Engineer: A methionine, exposed on a helix beside a phenylalanine, marks our site on the archaeal DNA/RNA-binding protein Alba. The binder is an antibody Fv, numbered sequentially along each chain.

The target sequence is: MEEENQPEKNQGNKEKNSEKDNVIFVGIKPFMNYVTGVVMQFQNKGQKEVIVSARGKFTSKAIDVVEVARRTFLKEENIKISNIDISSEQFENKEGKRIFVSTIEITLVKE

The starting design is: VH: QVQLVQSGAEVKKPGSSVKVSCKASGGTSDDNEFHWVRQAPGQGLEWIGRIYVGDGEINYNQKFKGRATITADKSTSTAYMELSSLRSEDTAVYYCARFDHMNEGVSIYWGQGTLVTVSS VL: QIQLTQSPSSLSASVGDRVTITCSASSSVIPLYWYQQKPGKAPKAWIYYATKLQSGVPSRFSGSGSGTDYTLTISSLQPEDFATYYCQQGQTPPYTFGGGTKVEIK

Predicted complex (target, then binder):
Amino acid sequence: MEEENQPEKNQGNKEKNSEKDNVIFVGIKPFMNYVTGVVMQFQNKGQKEVIVSARGKFTSKAIDVVEVARRTFLKEENIKISNIDISSEQFENKEGKRIFVSTIEITLVKE
Amino acid sequence: QVQLVQSGAEVKKPGSSVKVSCKASGGTSDDNEFHWVRQAPGQGLEWIGRIYVGDGEINYNQKFKGRATITADKSTSTAYMELSSLRSEDTAVYYCARFDHMNEGVSIYWGQGTLVTVSS
Amino acid sequence: QIQLTQSPSSLSASVGDRVTITCSASSSVIPLYWYQQKPGKAPKAWIYYATKLQSGVPSRFSGSGSGTDYTLTISSLQPEDFATYYCQQGQTPPYTFGGGTKVEIK
């Protein structure tokens, strides 16, 4: 999807959380890159909280990333979903048209 | 279900090039990638490279530096691998493999293989 | 680059035996895949994400391990399990394979 890389797409949840070391922004890269990122945040970096964030067509992919990481690679770590924030963001596409894009932020905590 | 059909066997002379195609039928996932793998007679599997269809990222095994070129045509669901400056040790069956990442798993499909014979 | 060492390189076992194949990585890997290949045929996906069986794989097969040490087990070897088994790491390019383990039925 060539349009998913539009500059205006960077205004959403990714921008709000880009400065935090514990945020995984799910996008066009390979699925397992994001799963590995989540796992390493808990196992290598020792994080107790990880946020998985996505926009538009990547929101379902973010859910899959979370579930594969939890159920397959972190099943012994007792990872819980503490919060799911669903929202909308507005941006302007290449044609100058106003577009609303769904967003999701999934907060994972190690207990 | 995805099926991968590769181009037919080829006999090549040293120094020439070969281009193998891999056409996928089925599968609509944007989160997929094509890998190229070869197997010399009596030997194990050797990874050549892959293309991730989503962003077009390509990675090569350094062993094939400058000789292998991987491309894909998204409109025809076809991946290509071209190997140049062929040597007799490049004689092998060349496989494509497609990884479809979805939900809580991955589906991995293999082509039937393309025998490339390099002989003088 | 991540090297995968499979052990043993070959084995012979009787029908009904428990067979264990190992794959050791030079550094930690996520994910790890297993393939079955019969002579003259393309490889088949067998186990993904180290522990998950591909559709159609008999339940006598299992995968285990994490980090650097992985195992494929056949709980009760059957004649149709004669094949070479390969592991592959998906952590970082080059996405290397192990050298293979040839399983022969006595």

Analyst: Every structure here is a model, and every verdict on binding is computed from that model rather than measured. Each variant is compared with the incumbent, the best design so far.

Engineer: We begin with VH p.Asn103Ser + VH p.Glu104Asp + VL p.Lys52Glu. VH Asn103 touches Alba's Asp64, VH Glu104 pairs with its Arg71 near Glu67, and VL Lys52 meets its Thr72. Is this likely to make the binder stickier?

Analyst: No, likely unchanged, so the incumbent stays. The serine still touches Alba's Asp64, while the other two only graze their partners. Losing the salt bridge may be offset by less repulsion from Alba's Glu67.

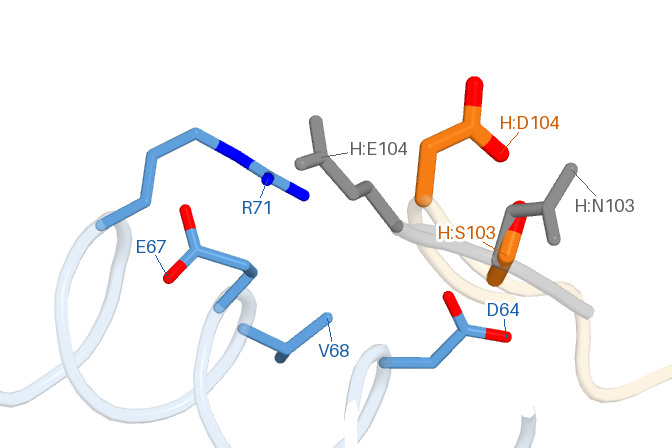
VH p.Asn103Ser + VH p.Glu104Asp, with old side chains gray, new ones orange, and Alba's Asp64, Glu67 and Arg71 blue. Each close-up shows one of several predicted models, with close polar atoms joined by dashes; the text follows the consensus of the predictions, so the two can differ.

Engineer: Take VL p.Ile30His + VL p.Tyr49Ile. The original isoleucine rests on Alba's Val39 and Phe73, the tyrosine on its Met32, Val68, Thr72 and Phe73. Enhancing, neutral or detrimental?

Analyst: Detrimental to predicted affinity. No reliable pose emerges, so the new contacts are unknown. Either mutation could spoil the fit to this largely hydrophobic patch.

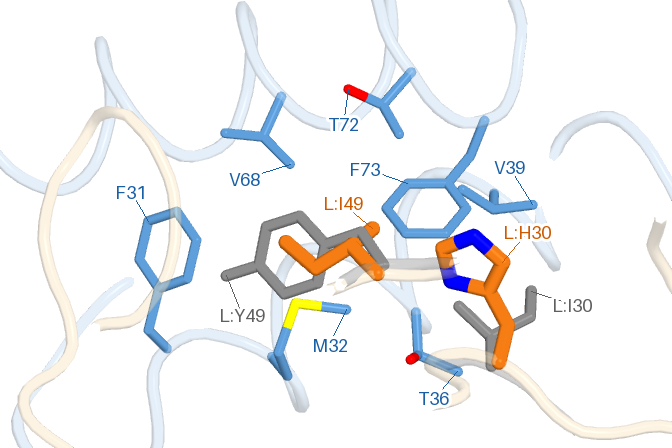
VL p.Ile30His + VL p.Tyr49Ile, overlaid on the incumbent's pose, near Alba's Met32, Val39 and Phe73.

Engineer: Predict engagement for VH p.Asn103Glu + VL p.Ile30Thr. The asparagine touches Alba's Asp64, the isoleucine its Val39 and Phe73.

Analyst: Probably weaker. The placement is uncertain, but glutamate may repel Alba's Asp64, and threonine offers less hydrophobic surface than isoleucine.

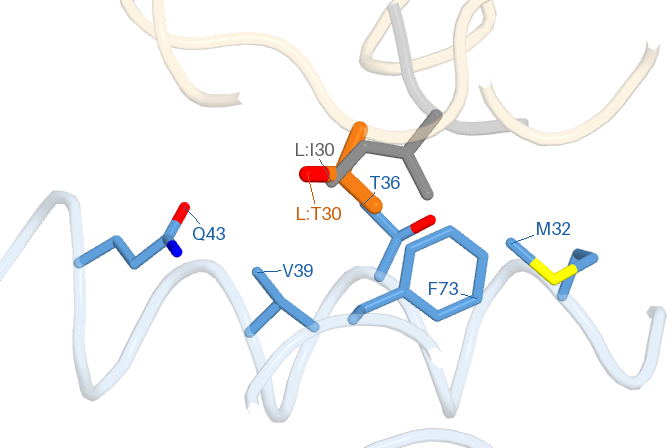
VL p.Ile30Thr beside Alba's Thr36, Val39 and Phe73.

Engineer: Next is VH p.Tyr52Met + VH p.Asn103Lys + VL p.Ile30Tyr. Besides those same two residues, it replaces a tyrosine that lies against Alba's Lys29 and Pro30 and hydrogen-bonds to the backbone of its Ile28 and Lys29. Keep, cut or indifferent?

Analyst: Cut; predicted binding worsens sharply. Without a trustworthy pose, lost ring packing in VH and crowding in VL are only guesses, and the lysine's share is unknown.

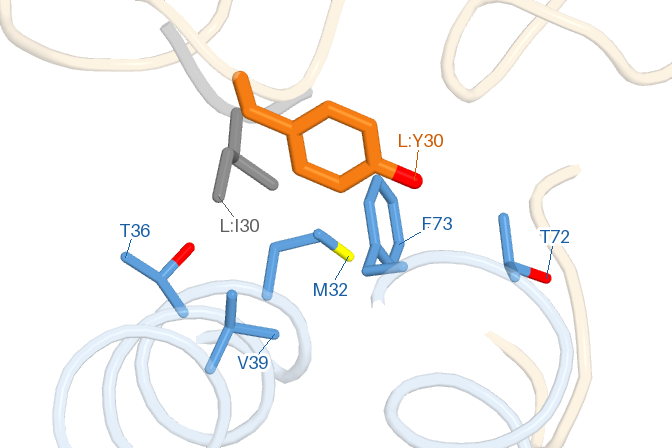
VL p.Ile30Tyr, superimposed on the incumbent's pose, near Alba's Thr36, Val39 and Phe73.

Engineer: What happens to binding with VH p.Tyr52Phe alone, at that same contact with Alba's loop?

Analyst: It likely stays put, and the starting design remains the incumbent. Phenylalanine loses the hydrogen bonds but still covers Alba's Lys29 and Pro30, suggesting that the hydroxyl adds little.

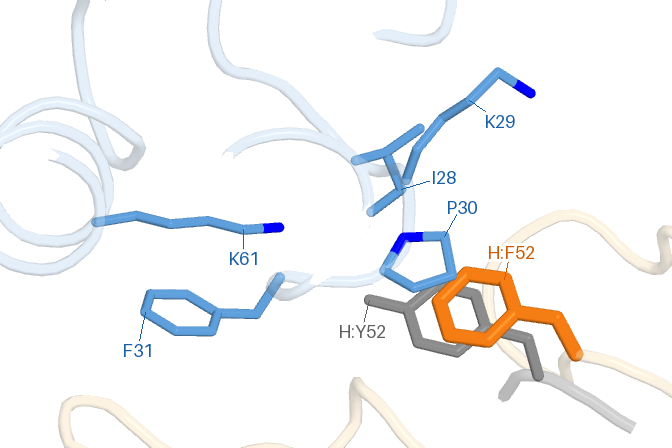
VH p.Tyr52Phe beside Alba's Ile28, Lys29 and Pro30.

Engineer: In VH p.Gly54Pro + VH p.His101Tyr, the old glycine just brushes Alba's Ile28, and the histidine leans on its Phe31. Is the variant likely to be stickier?

Analyst: Yes, likely stickier, and both mutations enter the incumbent. Proline settles against Alba's Ile28, and tyrosine keeps the Phe31 contact. VH Asn103 leaves Alba's Asp64, which now has the like-charged VH Glu104 nearby. Proline may add hydrophobic contact and stiffen CDR-H2, though this step cannot divide the credit.

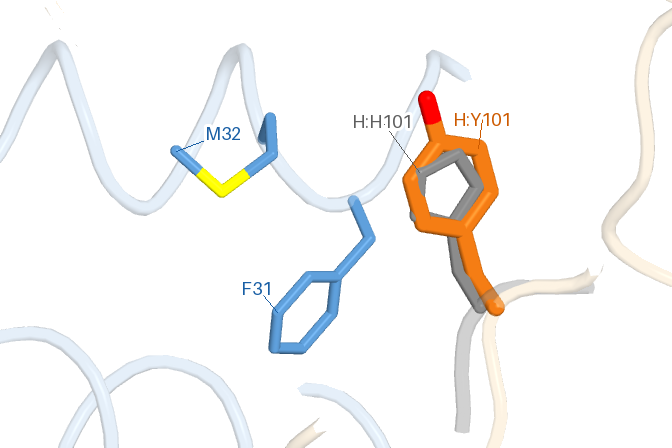
VH p.His101Tyr beside Alba's Phe31 and Met32.

Engineer: Classify VL p.Thr92Gly. This CDR-L3 threonine has no lasting contact with Alba.

Analyst: Enhancing, by prediction, so it carries forward. Glycine makes no stable contact either, so the contacts do not explain the gain.

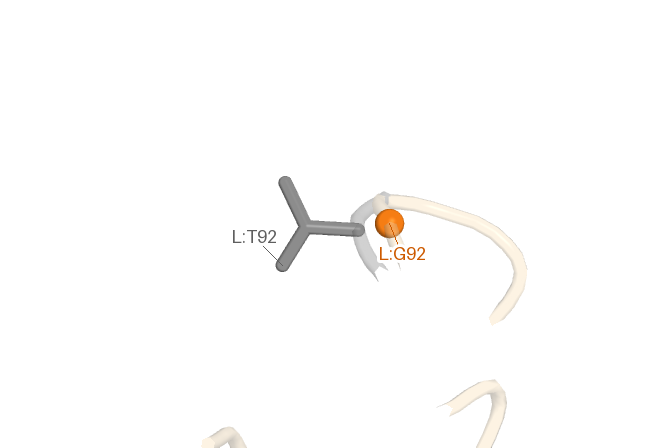
VL p.Thr92Gly, with no Alba residue close enough to draw.

Engineer: What does VL p.Ile30Leu mean for engagement? The isoleucine sits in CDR-L1, against Alba's Val39 and Phe73.

Analyst: Probably weaker engagement. Leucine keeps both partners and also reaches Alba's Met32 and Thr36, while VH Glu104 no longer sits close to Alba's Asp64. None of that explains a loss; perhaps isoleucine's branching near the backbone suits the loop better.

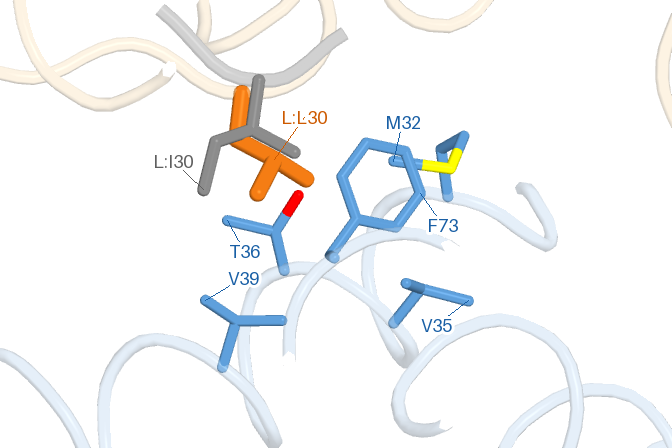
VL p.Ile30Leu among Alba's Met32, Thr36, Val39 and Phe73.

Engineer: Give me a call on VL p.Tyr49Ala. This CDR-L2 tyrosine currently covers Alba's Met32, Val68 and Phe73.

Analyst: Cut; modelled binding is far worse, with no dependable placement. Alanine's methyl group presumably cannot fill the space the ring leaves between those hydrophobic side chains.

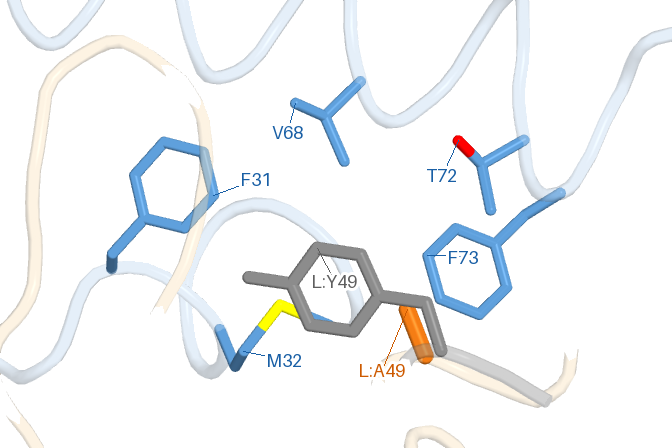
VL p.Tyr49Ala facing Alba's Met32, Val68 and Phe73.

Engineer: Consider VH p.Tyr52Phe + VH p.Pro54Gly. The tyrosine holds Alba's loop through its ring and hydroxyl, and the proline rests on Alba's Ile28. What happens to binding?

Analyst: It likely goes down. The ring contacts survive, the hydrogen bonds go, and glycine scarcely reaches Alba's Ile28. Elsewhere, VL Tyr49 regains Alba's Thr72, and VH Glu104 moves from its Asp64. Since phenylalanine alone is neutral in the starting design, losing proline is the likelier cause.

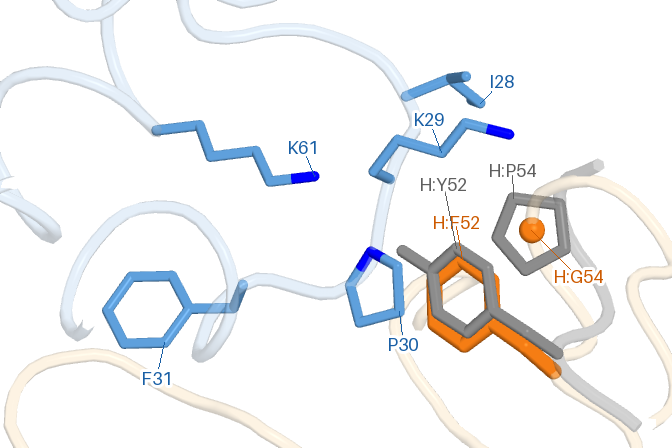
VH p.Tyr52Phe + VH p.Pro54Gly beside Alba's Ile28, Lys29 and Pro30.

Engineer: Now VH p.Tyr52Trp + VH p.Glu104Arg + VL p.Tyr49Phe. The VH tyrosine holds that loop, and the VL tyrosine covers Alba's Met32, Val68 and Phe73. The glutamate touches Alba's Val68 and pairs with Arg71, close to Asp64 and Glu67. Is this stickier?

Analyst: Yes, likely much stickier, and all three join the incumbent. VH Arg104 lies along Alba's Asp64, Glu67 and Val68, forming a salt bridge with Asp64. VH Trp52 keeps the loop packing and the bond to Alba's Ile28 backbone, and VL Phe49 retains Alba's Met32 and Phe73. VH Glu57 also gains a salt bridge to Alba's Lys29, and VL Ile30 a backbone hydrogen bond to its Thr36. Turning repulsion into attraction is a plausible reason, but no variant isolates any of these mutations.

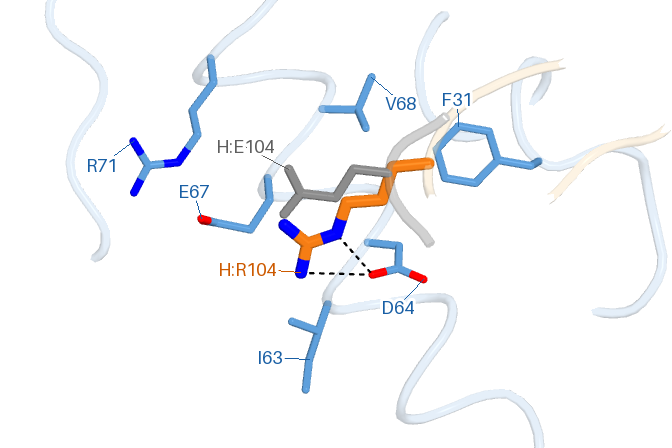
VH p.Glu104Arg among Alba's Asp64, Glu67, Val68 and Arg71.

Engineer: How would you classify VL p.Ile30Leu + VL p.Pro31Gln? The isoleucine contacts Alba's Thr36, Val39 and Phe73, the proline its Met32.

Analyst: Neutral for predicted affinity, so the incumbent stands. Leucine touches the same residues without the backbone hydrogen bond, while glutamine keeps Alba's Met32 and bonds to its Thr36. That new bond may offset the cost leucine shows alone.

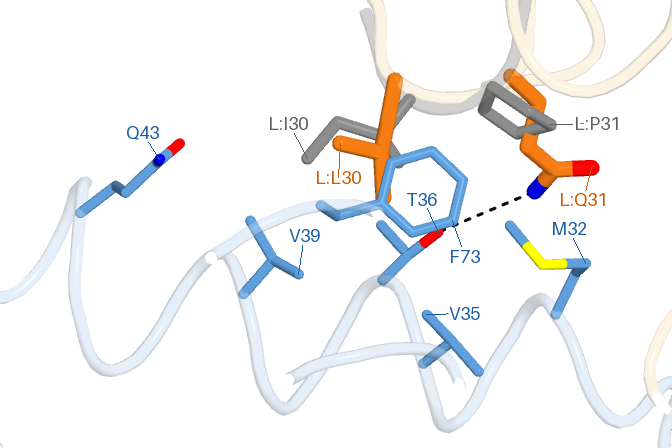
VL p.Ile30Leu + VL p.Pro31Gln near Alba's Met32, Thr36, Val39 and Phe73.

Engineer: Predict the consequence of VH p.Pro54Arg, replacing the proline against Alba's Ile28.

Analyst: Probably far weaker engagement, and the pose is unresolved. A long, charged side chain may suit that hydrophobic contact poorly, and CDR-H2 loses proline's restraint.

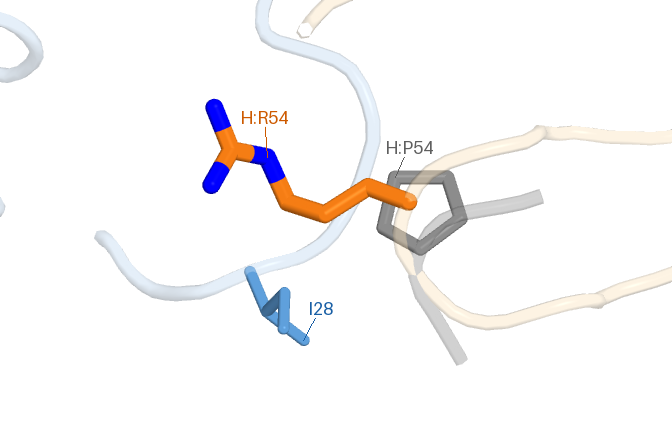
VH p.Pro54Arg beside Alba's Ile28.

Engineer: And VH p.Pro54Phe, at the same contact with Alba's Ile28: keep, cut or indifferent?

Analyst: Cut; expected binding falls steeply. Phenylalanine still meets Alba's Ile28, and VL Pro31 gains its Phe73, so contacts alone do not account for this. With glycine and arginine also faring worse, proline's compact shape or constrained backbone seems to matter more than hydrophobicity.

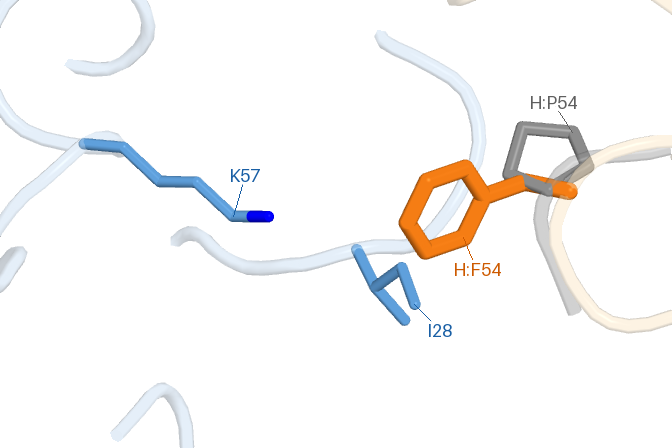
VH p.Pro54Phe beside Alba's Ile28 and Lys57.

Engineer: What happens with VL p.Ile30Tyr + VL p.Phe49Met + VL p.Lys52His? The isoleucine meets Alba's Thr36, Val39 and Phe73, the phenylalanine its Met32 and Phe73, and the lysine its Thr72.

Analyst: Binding likely goes down a long way. The model gives no firm arrangement, but a bulky tyrosine may crowd the patch while flexible methionine replaces a flat ring. The three effects cannot be separated.

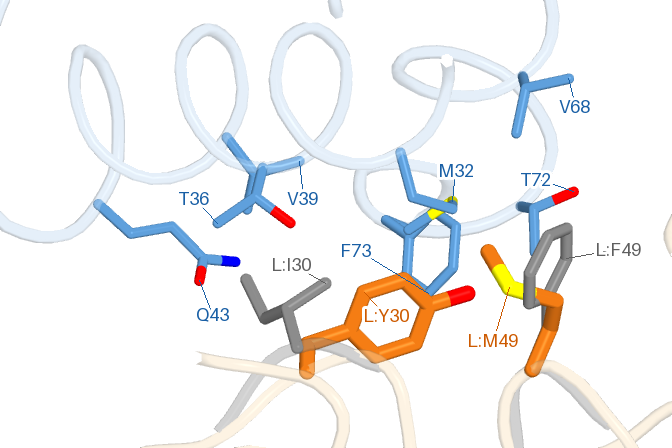
VL p.Ile30Tyr + VL p.Phe49Met, overlaid on the incumbent's pose, near Alba's Met32, Val39 and Phe73.

Engineer: Which design ranks highest overall?

Analyst: The one carrying VH p.Tyr52Trp + VH p.Gly54Pro + VH p.His101Tyr + VH p.Glu104Arg + VL p.Tyr49Phe + VL p.Thr92Gly. It is predicted to bind far better than the start, with a confidently modelled interface.

Its sequence is: VH: QVQLVQSGAEVKKPGSSVKVSCKASGGTSDDNEFHWVRQAPGQGLEWIGRIWVPDGEINYNQKFKGRATITADKSTSTAYMELSSLRSEDTAVYYCARFDYMNRGVSIYWGQGTLVTVSS VL: QIQLTQSPSSLSASVGDRVTITCSASSSVIPLYWYQQKPGKAPKAWIYFATKLQSGVPSRFSGSGSGTDYTLTISSLQPEDFATYYCQQGQGPPYTFGGGTKVEIK

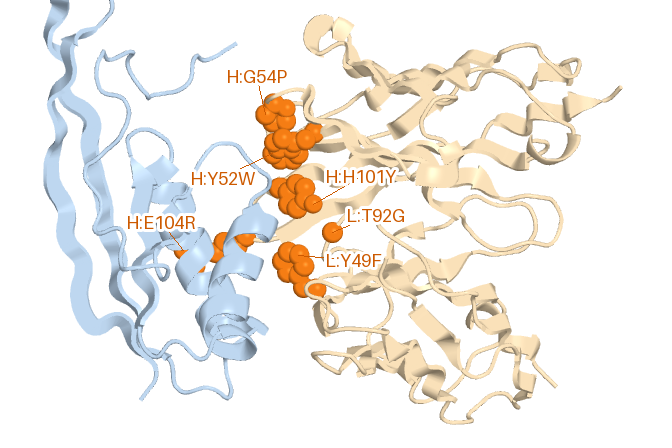
The whole final complex, with Alba pale blue, the binder pale orange, and side chains that differ from the start as orange spheres.

Engineer: So what does Alba want from a binder?

Analyst: At Alba's Ile28 to Pro30 loop, the predictions favor an aromatic ring at VH 52 and proline at VH 54. Acidic side chains meet its lysines: VH Asp55 and Glu57 pair with Alba's Lys29, and VH Asp31 with its Lys61.

Over Alba's hydrophobic Met32, Val39 and Phe73, they favor isoleucine at VL 30 and an aromatic ring at VL 49. VH Tyr101, now against Alba's Met32, and VH Arg104, against its acidic Asp64 and Glu67, are supported only in combination with other mutations. Glycine is favored at VL 92 for reasons unseen.

The predictions argue against replacing VH Pro54, stripping the ring from VL 49 and, less certainly, putting bulky or polar side chains at VL 30.